# Sequence changes in a nanobody against a TusA-family sulfurtransferase

The surface of the target considered here is built from a helix, the neighbouring strands and two short loop segments. It is a mixed surface, with greasy side chains lying among several acidic ones. The target is a sulfurtransferase TusA family protein from Wenzhouxiangella, and the sequence used may be only one domain of it. The binder is a nanobody, a single antibody domain that contacts its target mainly through three loops, CDR1 to CDR3.

Target sequence: MKTPPGSPANTDPEFDRQLDVRGQDCPVPALQARRCLDAMTAGQVLEVLATDPLAELDLQILCERLGHELLAARERAGELAIRIRVSGSRRAGAG

Starting binder sequence: DVQLQASGGGSVQAGGSLRLSCVASQNIDFFAVMGWYRQVPGSQRERVALIGSRGSLYAGSVEGRFTISRDNAKNSIYLQMNNLKPEDSAVYYCRAFRGREYWGQGTQVTVSS

Folding the sequences together gives this model.
């Protein structure tokens, strides 16, 4: 993904909402992520912050089931930042 | 772009073991989640095992029998399949995720009763 040429060096987010579930164990991160994703619109990106080693896998499973797209997962200092793009309609005809 | 190559399939009798390998054309440090899926003709692909940066998950039908592992130095993931059953017969695919999904070509596993 490209940063526009005139922008400051921005490591900040290409996400629309952030969910912080660090310190929470399975199944809480996936349950809370689902609630956030269900309230978001197509094309929006949720960033999930997690420490449970299973959270990233649960979120991948959730995305497969709901039709959302797991964009990236990054680990820094024992924490995971996981980005999910909301699917437009989950095949409900929006295209 | 990213190429995934699965190998290690074959025919074994029930109770036997096989080890599948999946080699990526790029450094697998980029992929937070990789996994193995399988498909019997006429059915959807089903998830068998996932491996992330710090954990693994298994389908209930294979838990305790299969082990997924990751070797970043060899750009590979593996699936050790023990105590194989005829219902494990399928084409096995490896999969990787980064912004989009990538699939390997399948490797056939056939378990005879």
């Amino acid at each position: 993904m490209k940063t526009p040429p005139g922008s400051p060096a921005n490591t900040d987010p290409e996400f629309d909402r952030q969910l912080d579930v660090r310190g929470q164990d399975c199944p809480v991160p996936a349950l809370q992520a689902r609630r956030c994703l269900d309230a978001m619109t197509a094309g929006q990106v949720l960033e999930v912050l997690a420490t449970d080693p299973l959270a990233e896998l649960d979120l991948q499973i959730l995305c497969e089931r709901l039709g959302h797209e797991l964009l990236a997962a990054r680990e820094r200092a024992g924490e995971l930042a996981i980005r999910i793009r909301v699917s437009g309609s989950r095949r409900a005809g929006a295209g | 772009d990213v190429q995934l190559q699965a190998s290690g399939g074959g025919s074994v009798q029930a109770g036997g073991s096989l080890r599948l390998s999946c080699v990526a054309s790029q450094n697998i440090d980029f992929f937070a989640v990789m996994g193995w899926y399988r498909q019997v003709p006429g059915s959807q692909r089903e998830r068998v095992a996932l491996i992330g940066s710090r954990g693994s998950l298994y389908a209930g039908s294979v838990e305790g029998r299969f082990t997924i592992s990751r070797d970043n130095a060899k750009n590979s993931i593996y699936l050790q399949m023990n105590n194989l059953k005829p219902e494990d017969s399928a084409v096995y695919y490896c999969r990787a995720f980064r912004g989009r999904e990538y699939w390997g070509q399948g490797t056939q596993v056939t378990v005879s009763s």

Residues are numbered sequentially along each chain. On the target, the helical part of the surface includes Pro53, Glu56, Leu57, Gln60, Ile61 and Glu64. The strands contribute Leu70, Ala72, Ala73, Arg74, Glu75 and Leu80, and the loops Thr11, Asp12 and Gly78. The structures and outcomes below were all computed by a structural model; they are plausible, but no experiment has tested them. The model gave no confident placement for the starting binder, so its contacts were unknown. Each design was made from the best design so far and compared with it.

1. The first design carried Ser53Trp in CDR2 and Arg98Val in CDR3. Our model estimated that Ser53Trp/Arg98Val diminished binding. Neither the old nor the new residues could be placed with confidence, so no contact accounts for the result. The loss of a positive charge at 98, facing a surface rich in acidic residues, may have contributed. The starting binder was retained.

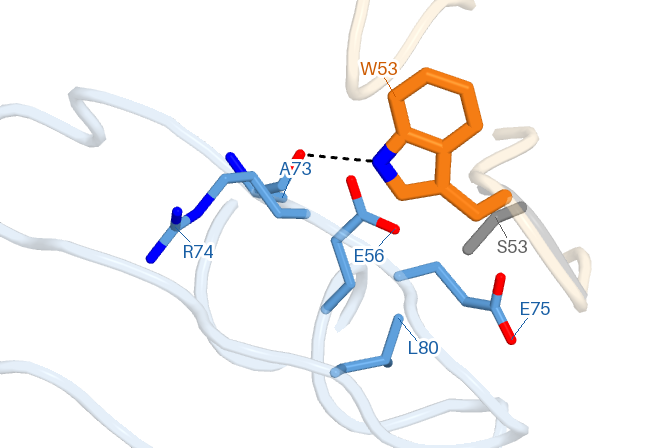
Ser53Trp in the binder, with target residues Glu56, Ala73, Arg74, Glu75 and Leu80; the old side chain is gray, the new one orange and the target blue. These views use one predicted model apiece and draw its polar contacts as dashes; a bond that most other predictions lack is treated as absent in the text.

2. The second design combined Ala32Gly in CDR1, Ser56Thr in CDR2 and Gly99Arg in CDR3. The complex formed by the target and the binder bearing Ala32Gly/Ser56Thr/Gly99Arg was predicted to be looser than with the best design so far. Again no contacts could be assigned before or after the change, and the three mutations cannot be separated. None was kept.

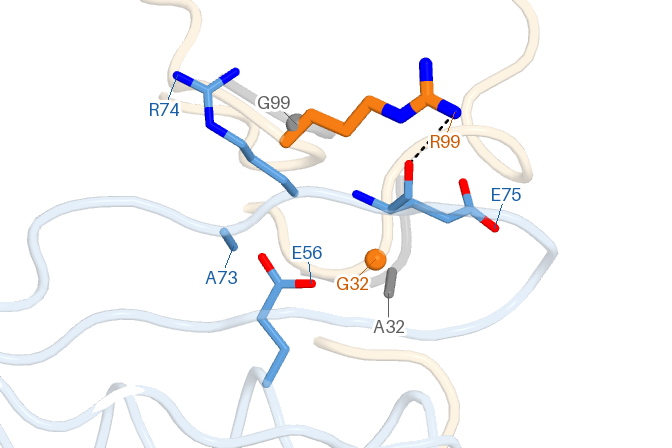
Gly99Arg and Ala32Gly, with the old binder laid onto the new pose, near target residues Glu56, Ala73, Arg74 and Glu75.

3. The third design carried Val33Gly in CDR1, Tyr58Asn in CDR2 and Phe97Leu in CDR3. Versus the best design so far, Val33Gly/Tyr58Asn/Phe97Leu was predicted to bind better. A confident placement now appeared: Leu97 packed against the target's Leu70, Gly33 made slight contact with Glu56 and Gln60, and Asn58 had no lasting contact. A nonpolar leucine plausibly suits Leu70, although the separate contributions are unknown. All three mutations were carried forward.

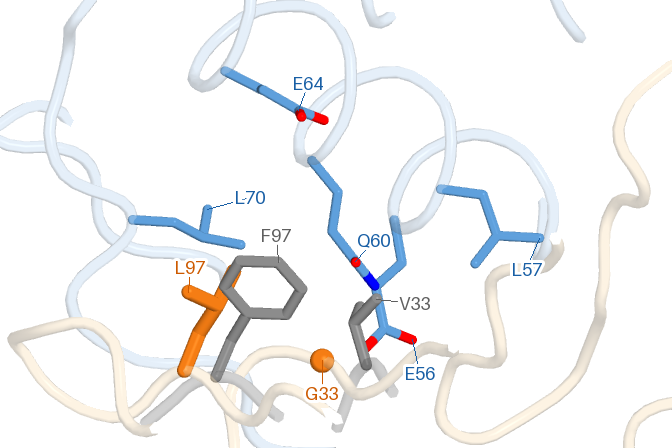
Val33Gly and Phe97Leu, with target residues Glu56, Leu57, Gln60, Glu64 and Leu70.

4. The fourth design changed Leu50Trp and Gly52Ala in CDR2 and Arg95Gly in CDR3. The Leu50Trp/Gly52Ala/Arg95Gly variant was predicted to bind the target far worse. Previously, the binder's Leu50 had packed on Ile61, Gly52 had lightly met Glu56, Leu57 and Gln60, and Arg95 had lightly met Gln60 and Glu64. The variant had no confident placement. Removing the charge of Arg95 near Glu64 may have been one cause among several. The mutations were dropped.

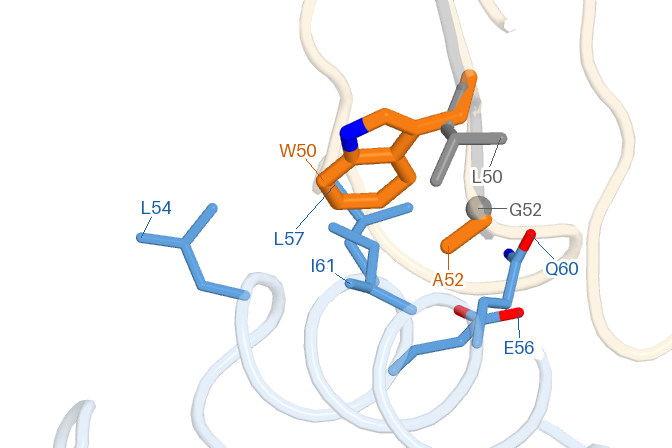
Leu50Trp and Gly52Ala, laid onto the earlier design's pose, with target residues Leu54, Glu56, Leu57, Gln60 and Ile61.

5. The fifth design joined Gly33Gln in CDR1 to Arg95His in CDR3. For binding to the target, Gly33Gln/Arg95His was predicted to be strongly harmful. Gly33 had touched Glu56 and Gln60 only lightly, and Arg95 had done the same with Gln60 and Glu64; the new residues could not be placed reliably. Glutamine is much larger than glycine and may not have fitted at 33, but the effect of Arg95His was not isolated. Neither mutation was kept.

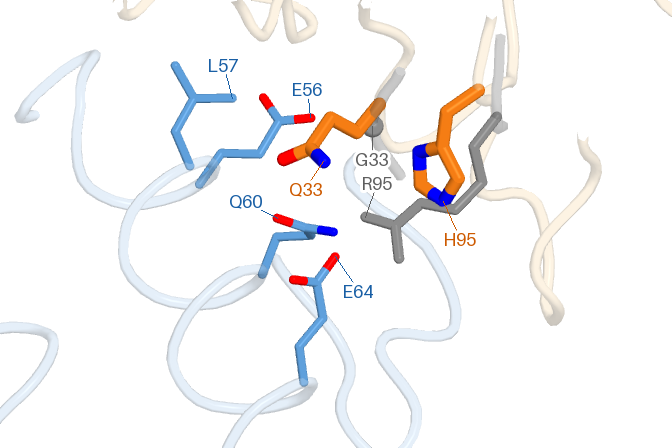
Gly33Gln and Arg95His, with target residues Glu56, Leu57, Gln60 and Glu64.

6. The sixth design carried Ser53Tyr in CDR2 and Leu97His in CDR3. Ser53Tyr/Leu97His was predicted to render the binder more potent at binding the target than the best design so far. Ser53 had hydrogen-bonded to Glu56 through both its backbone and its side chain. Tyr53 kept the backbone bond, while its side chain bonded to the backbone of Ala73 and packed on Ala73, Arg74, Glu75 and Leu80. His97 still packed on Leu70, and new hydrogen bonds joined Ile51 to Gln60 and Gly99 to Leu70. The larger contact area of tyrosine probably helped. Both mutations were carried forward.

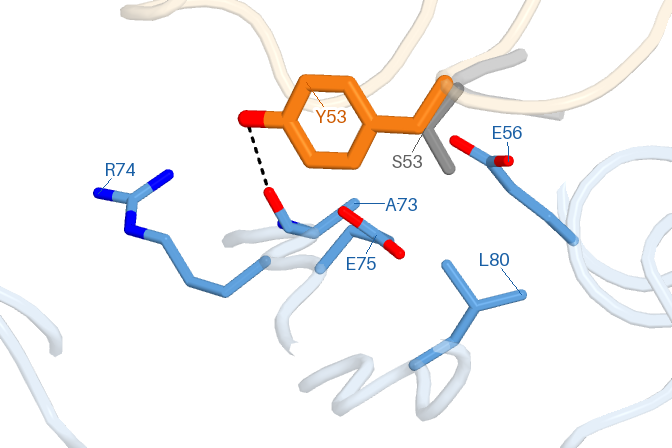
Ser53Tyr, with target residues Glu56, Ala73, Arg74, Glu75 and Leu80.

7. The seventh design combined Ala32Ser in CDR1 with Tyr53Asn in CDR2. Our model estimated that Ala32Ser/Tyr53Asn greatly diminished binding. Ala32 had packed on Leu70 and Ala72, and Tyr53 had held the contacts just described. No confident placement was found for the variant. Asparagine lacks the aromatic ring that had covered Ala73 and Leu80, a likely part of the loss. The best design so far stood unchanged.

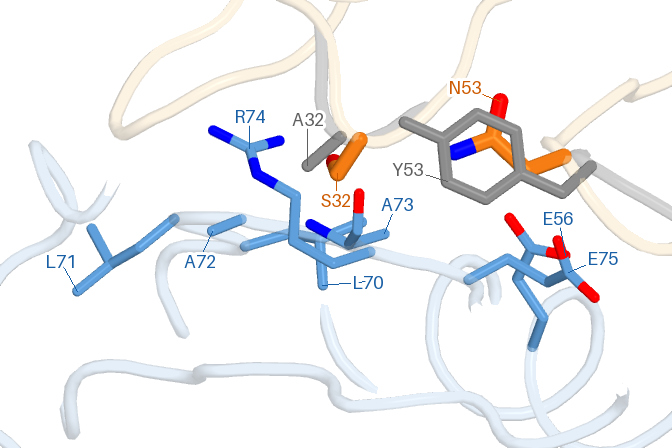
Ala32Ser and Tyr53Asn, laid onto the earlier design's pose, with target residues Glu56, Leu70, Leu71, Ala72, Ala73, Arg74 and Glu75.

8. The eighth design carried Tyr53Arg and Leu57Pro, both in CDR2. The complex formed by the target and the binder bearing Tyr53Arg/Leu57Pro was predicted to be much looser than with the best design so far. The binder's Leu57 had packed on the target's own Leu57, while Tyr53 had spanned Ala73 to Leu80. Contacts for the replacements could not be assigned. Arginine at 53 would bring a positive charge towards Arg74, a possible reason. Both mutations were discarded.

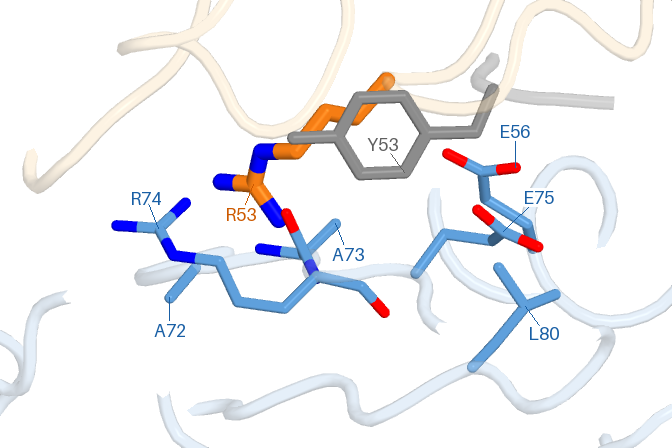
Tyr53Arg, laid onto the earlier design's pose, with target residues Glu56, Ala72, Ala73, Arg74, Glu75 and Leu80.

9. The ninth design changed Arg54Ala in CDR2 and His97Arg in CDR3. Versus the best design so far, Arg54Ala/His97Arg was predicted to bind far worse. The side chain of Arg54 had hydrogen-bonded to the backbone of Thr51 and Gly78 and packed on Pro53, Glu75 and Gly78; His97 had packed on Leu70. The variant's placement was uncertain. Alanine is too small to replace those arginine contacts, though His97Arg may also have contributed. The mutations were not retained.

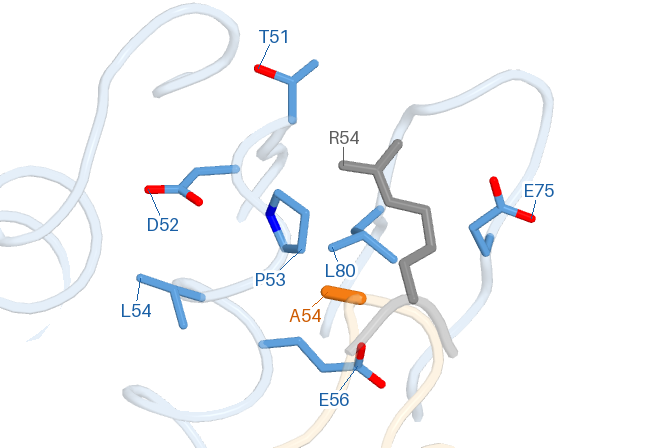
Arg54Ala, laid onto the earlier design's pose, with target residues Thr51, Asp52, Pro53, Leu54, Glu56, Glu75 and Leu80.

10. The tenth design paired Asp29Glu in CDR1 with Leu57Ser in CDR2. The Asp29Glu/Leu57Ser variant was predicted to bind the target worse. Residue 29 had no steady contact in either form. Leu57 had packed on the target's Leu57, whereas Ser57 only grazed it. The packing of Arg54 on Gly78 and the hydrogen bond between Gly99 and Leu70 also disappeared. Small, polar serine is probably a poorer partner for leucine. Neither mutation was carried forward.

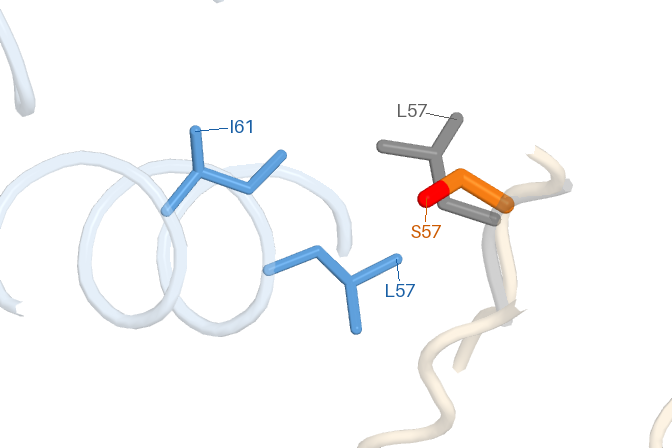
Leu57Ser in the binder, with target residues Leu57 and Ile61.

11. The eleventh design carried Ile28Leu and Ala32Gly in CDR1 and Tyr53Ser in CDR2. For binding to the target, Ile28Leu/Ala32Gly/Tyr53Ser was predicted to be strongly harmful. Ile28 had made no steady contact, but Ala32 had packed on Leu70 and Ala72, and Tyr53 on the strand residues. None of the new residues could be placed confidently. Serine cannot supply the aromatic packing of tyrosine, which may explain part of the result. All three mutations were set aside.

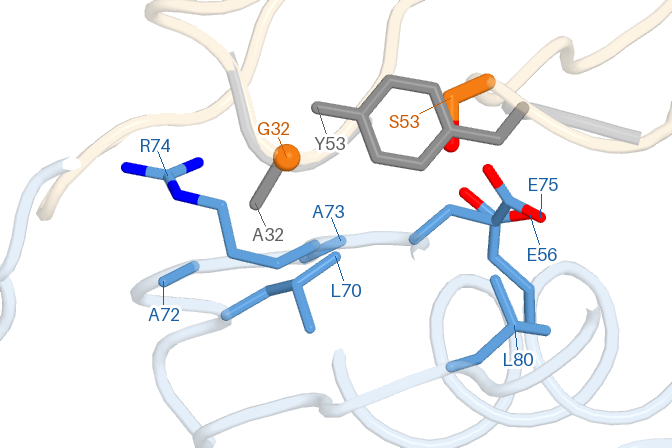
Tyr53Ser and Ala32Gly, laid onto the earlier design's pose, with target residues Glu56, Leu70, Ala72, Ala73, Arg74, Glu75 and Leu80.

12. The twelfth design replaced three glycines: Gly52Val and Gly55Phe in CDR2, and Gly99Leu in CDR3. Gly52Val/Gly55Phe/Gly99Leu was predicted to render the binder far less potent at binding the target than the best design so far. Gly52 had lightly met Glu56, Leu57 and Gln60, Gly55 had lightly met Leu57, and Gly99 had joined Leu70 backbone to backbone. The variant gave no reliable contacts. Added bulk so close to the target may have been unwelcome. The glycines were kept.

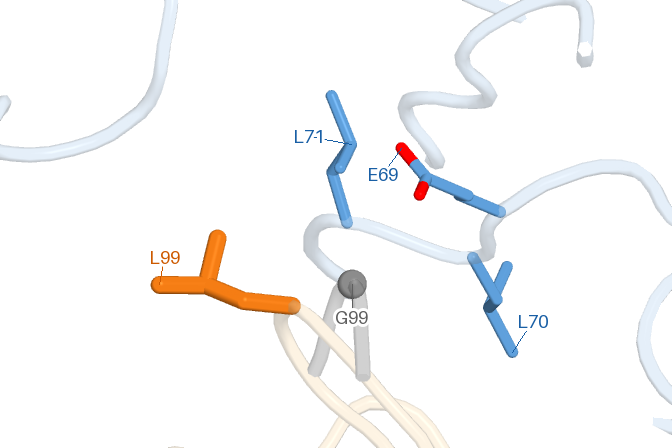
Gly99Leu, laid onto the earlier design's pose, with target residues Glu69, Leu70 and Leu71.

13. The thirteenth design combined Ile28Leu in CDR1 with His97Leu in CDR3. Our model estimated that Ile28Leu/His97Leu boosted binding by a large margin. Residue 28 still had no steady contact, and residue 97 packed on Leu70 before and after. Arg54 even lost its hydrogen bonds to Thr51 and Gly78. A nonpolar partner for Leu70 may have helped, but the contacts do not account for so large a gain. Both mutations were carried forward.

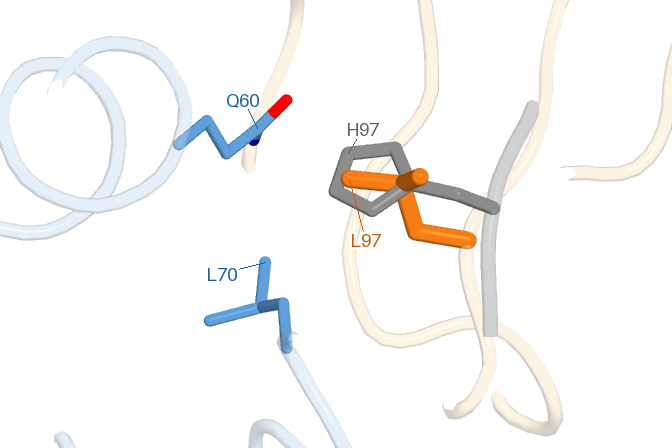
His97Leu, with target residues Gln60 and Leu70.

14. The fourteenth design carried Ala32Gln in CDR1, Leu57Trp in CDR2 and Gly99Arg in CDR3. The complex formed by the target and the binder bearing Ala32Gln/Leu57Trp/Gly99Arg was predicted to be much looser than with the best design so far. Ala32 had packed on Leu70 and Ala72, Leu57 on the target's Leu57, and Gly99 had bonded to the backbone of Leu70. No dependable placement followed. All three replacements are larger, and crowding is a possible cause. None was kept.

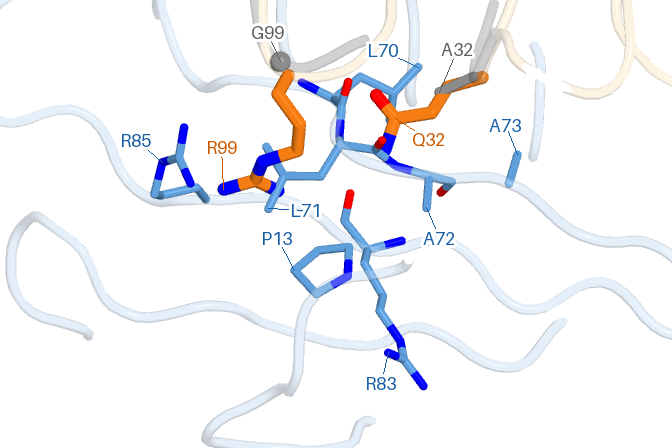
Ala32Gln and Gly99Arg, laid onto the earlier design's pose, with target residues Pro13, Leu70, Leu71, Ala72, Ala73, Arg83 and Arg85.

15. The fifteenth design changed Met34Phe in CDR1, Tyr53Asp in CDR2 and Arg100Lys in CDR3. Versus the best design so far, Met34Phe/Tyr53Asp/Arg100Lys was predicted to bind far worse. Met34 had made only slight contact with Gln60, and Arg100 no steady contact, whereas Tyr53 had been extensively engaged. The new contacts were unresolved. Aspartate would place a negative charge near Glu56 and Glu75, a plausible source of repulsion. The mutations were rejected.

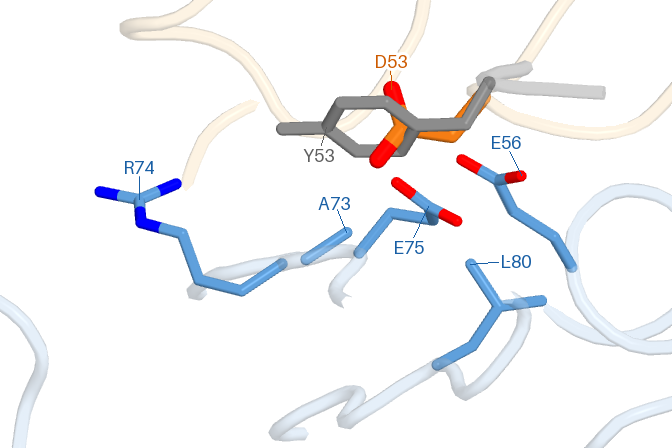
Tyr53Asp, laid onto the earlier design's pose, with target residues Glu56, Ala73, Arg74, Glu75 and Leu80.

16. The sixteenth design carried Gly52Ala and Arg54Met in CDR2 and Arg98Ser in CDR3. The Gly52Ala/Arg54Met/Arg98Ser variant was predicted to bind the target far worse. Gly52 had lightly met Glu56 and Leu57, and Arg54 had packed on Pro53. Arg98 had hydrogen-bonded to Thr11 and formed a salt bridge with Asp12, despite lying near the like-charged Arg74. The variant could not be placed confidently. Uncharged serine cannot form that salt bridge, probably one part of the loss. The best design so far was unchanged.

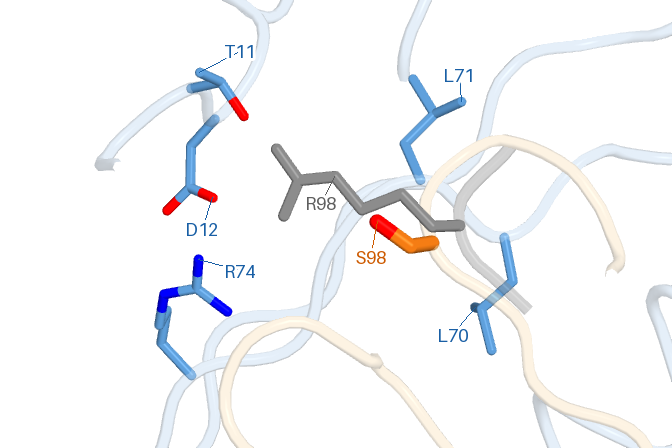
Arg98Ser, laid onto the earlier design's pose, with target residues Thr11, Asp12, Leu70, Leu71 and Arg74.

17. The seventeenth design joined Asn27Tyr in CDR1 to Gly52Lys in CDR2. For binding to the target, Asn27Tyr/Gly52Lys was predicted to be strongly harmful. Asn27 had made no steady contact, and Gly52 had only lightly met Glu56 and Leu57; neither replacement had a confident placement. Lysine's positive charge might have suited Glu56, so its size is the likelier problem. Neither mutation was kept.

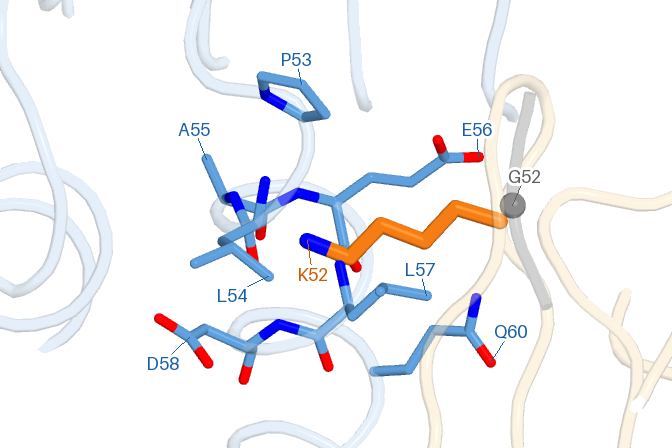
Gly52Lys, laid onto the earlier design's pose, with target residues Pro53, Leu54, Ala55, Glu56, Leu57, Asp58 and Gln60.

The best design overall was therefore the thirteenth, which differs from the starting binder by Ile28Leu, Val33Gly, Ser53Tyr, Tyr58Asn and Phe97Leu. It was predicted to bind far better than the starting binder, with a confidently modelled interface.

Final binder sequence: DVQLQASGGGSVQAGGSLRLSCVASQNLDFFAGMGWYRQVPGSQRERVALIGYRGSLNAGSVEGRFTISRDNAKNSIYLQMNNLKPEDSAVYYCRALRGREYWGQGTQVTVSS

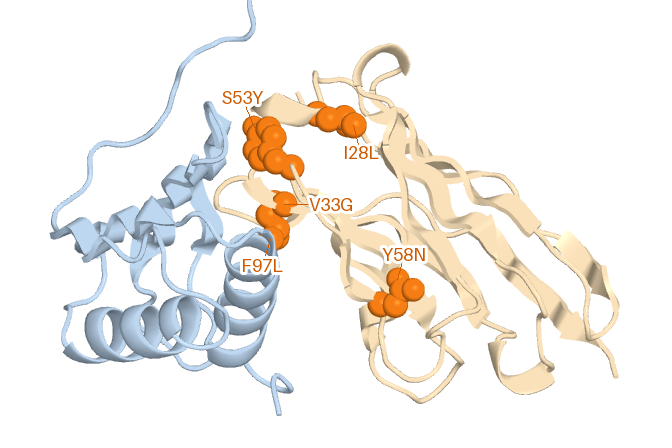
The whole final complex, with the target pale blue, the binder pale orange and the side chains that differ from the start shown as orange spheres.

Taken together, the predictions favor a binder that matches both the greasy and the acidic parts of this surface. Position 53 has the clearest preference: tyrosine reaches Glu56 and the strand residues from Ala73 to Leu80, and designs replacing it with asparagine, arginine, serine or aspartate were all predicted to be far weaker, though always alongside other mutations. Position 97 favors a side chain that packs on Leu70; leucine is present in the best design, and histidine was tolerated. Leucines at 50 and 57 cover Gln60, Ile61 and the target's Leu57, and the replacements tried there are best avoided.

Basic residues suit the acidic sites. Arg98 pairs with Asp12, and the framework residue Arg47 pairs with Glu64, which Tyr37 also contacts. Keeping Arg54 and Arg95 is also favored, though less securely. Small residues appear to be needed at 32, 33, 52 and 99: alanine at the first and glycine at the others. Larger side chains at these positions appeared only in designs predicted to be weaker, except for the valine originally at 33. Because nearly every design combined several mutations, these preferences remain inferences, and the large gain predicted for Ile28Leu/His97Leu is still largely unexplained.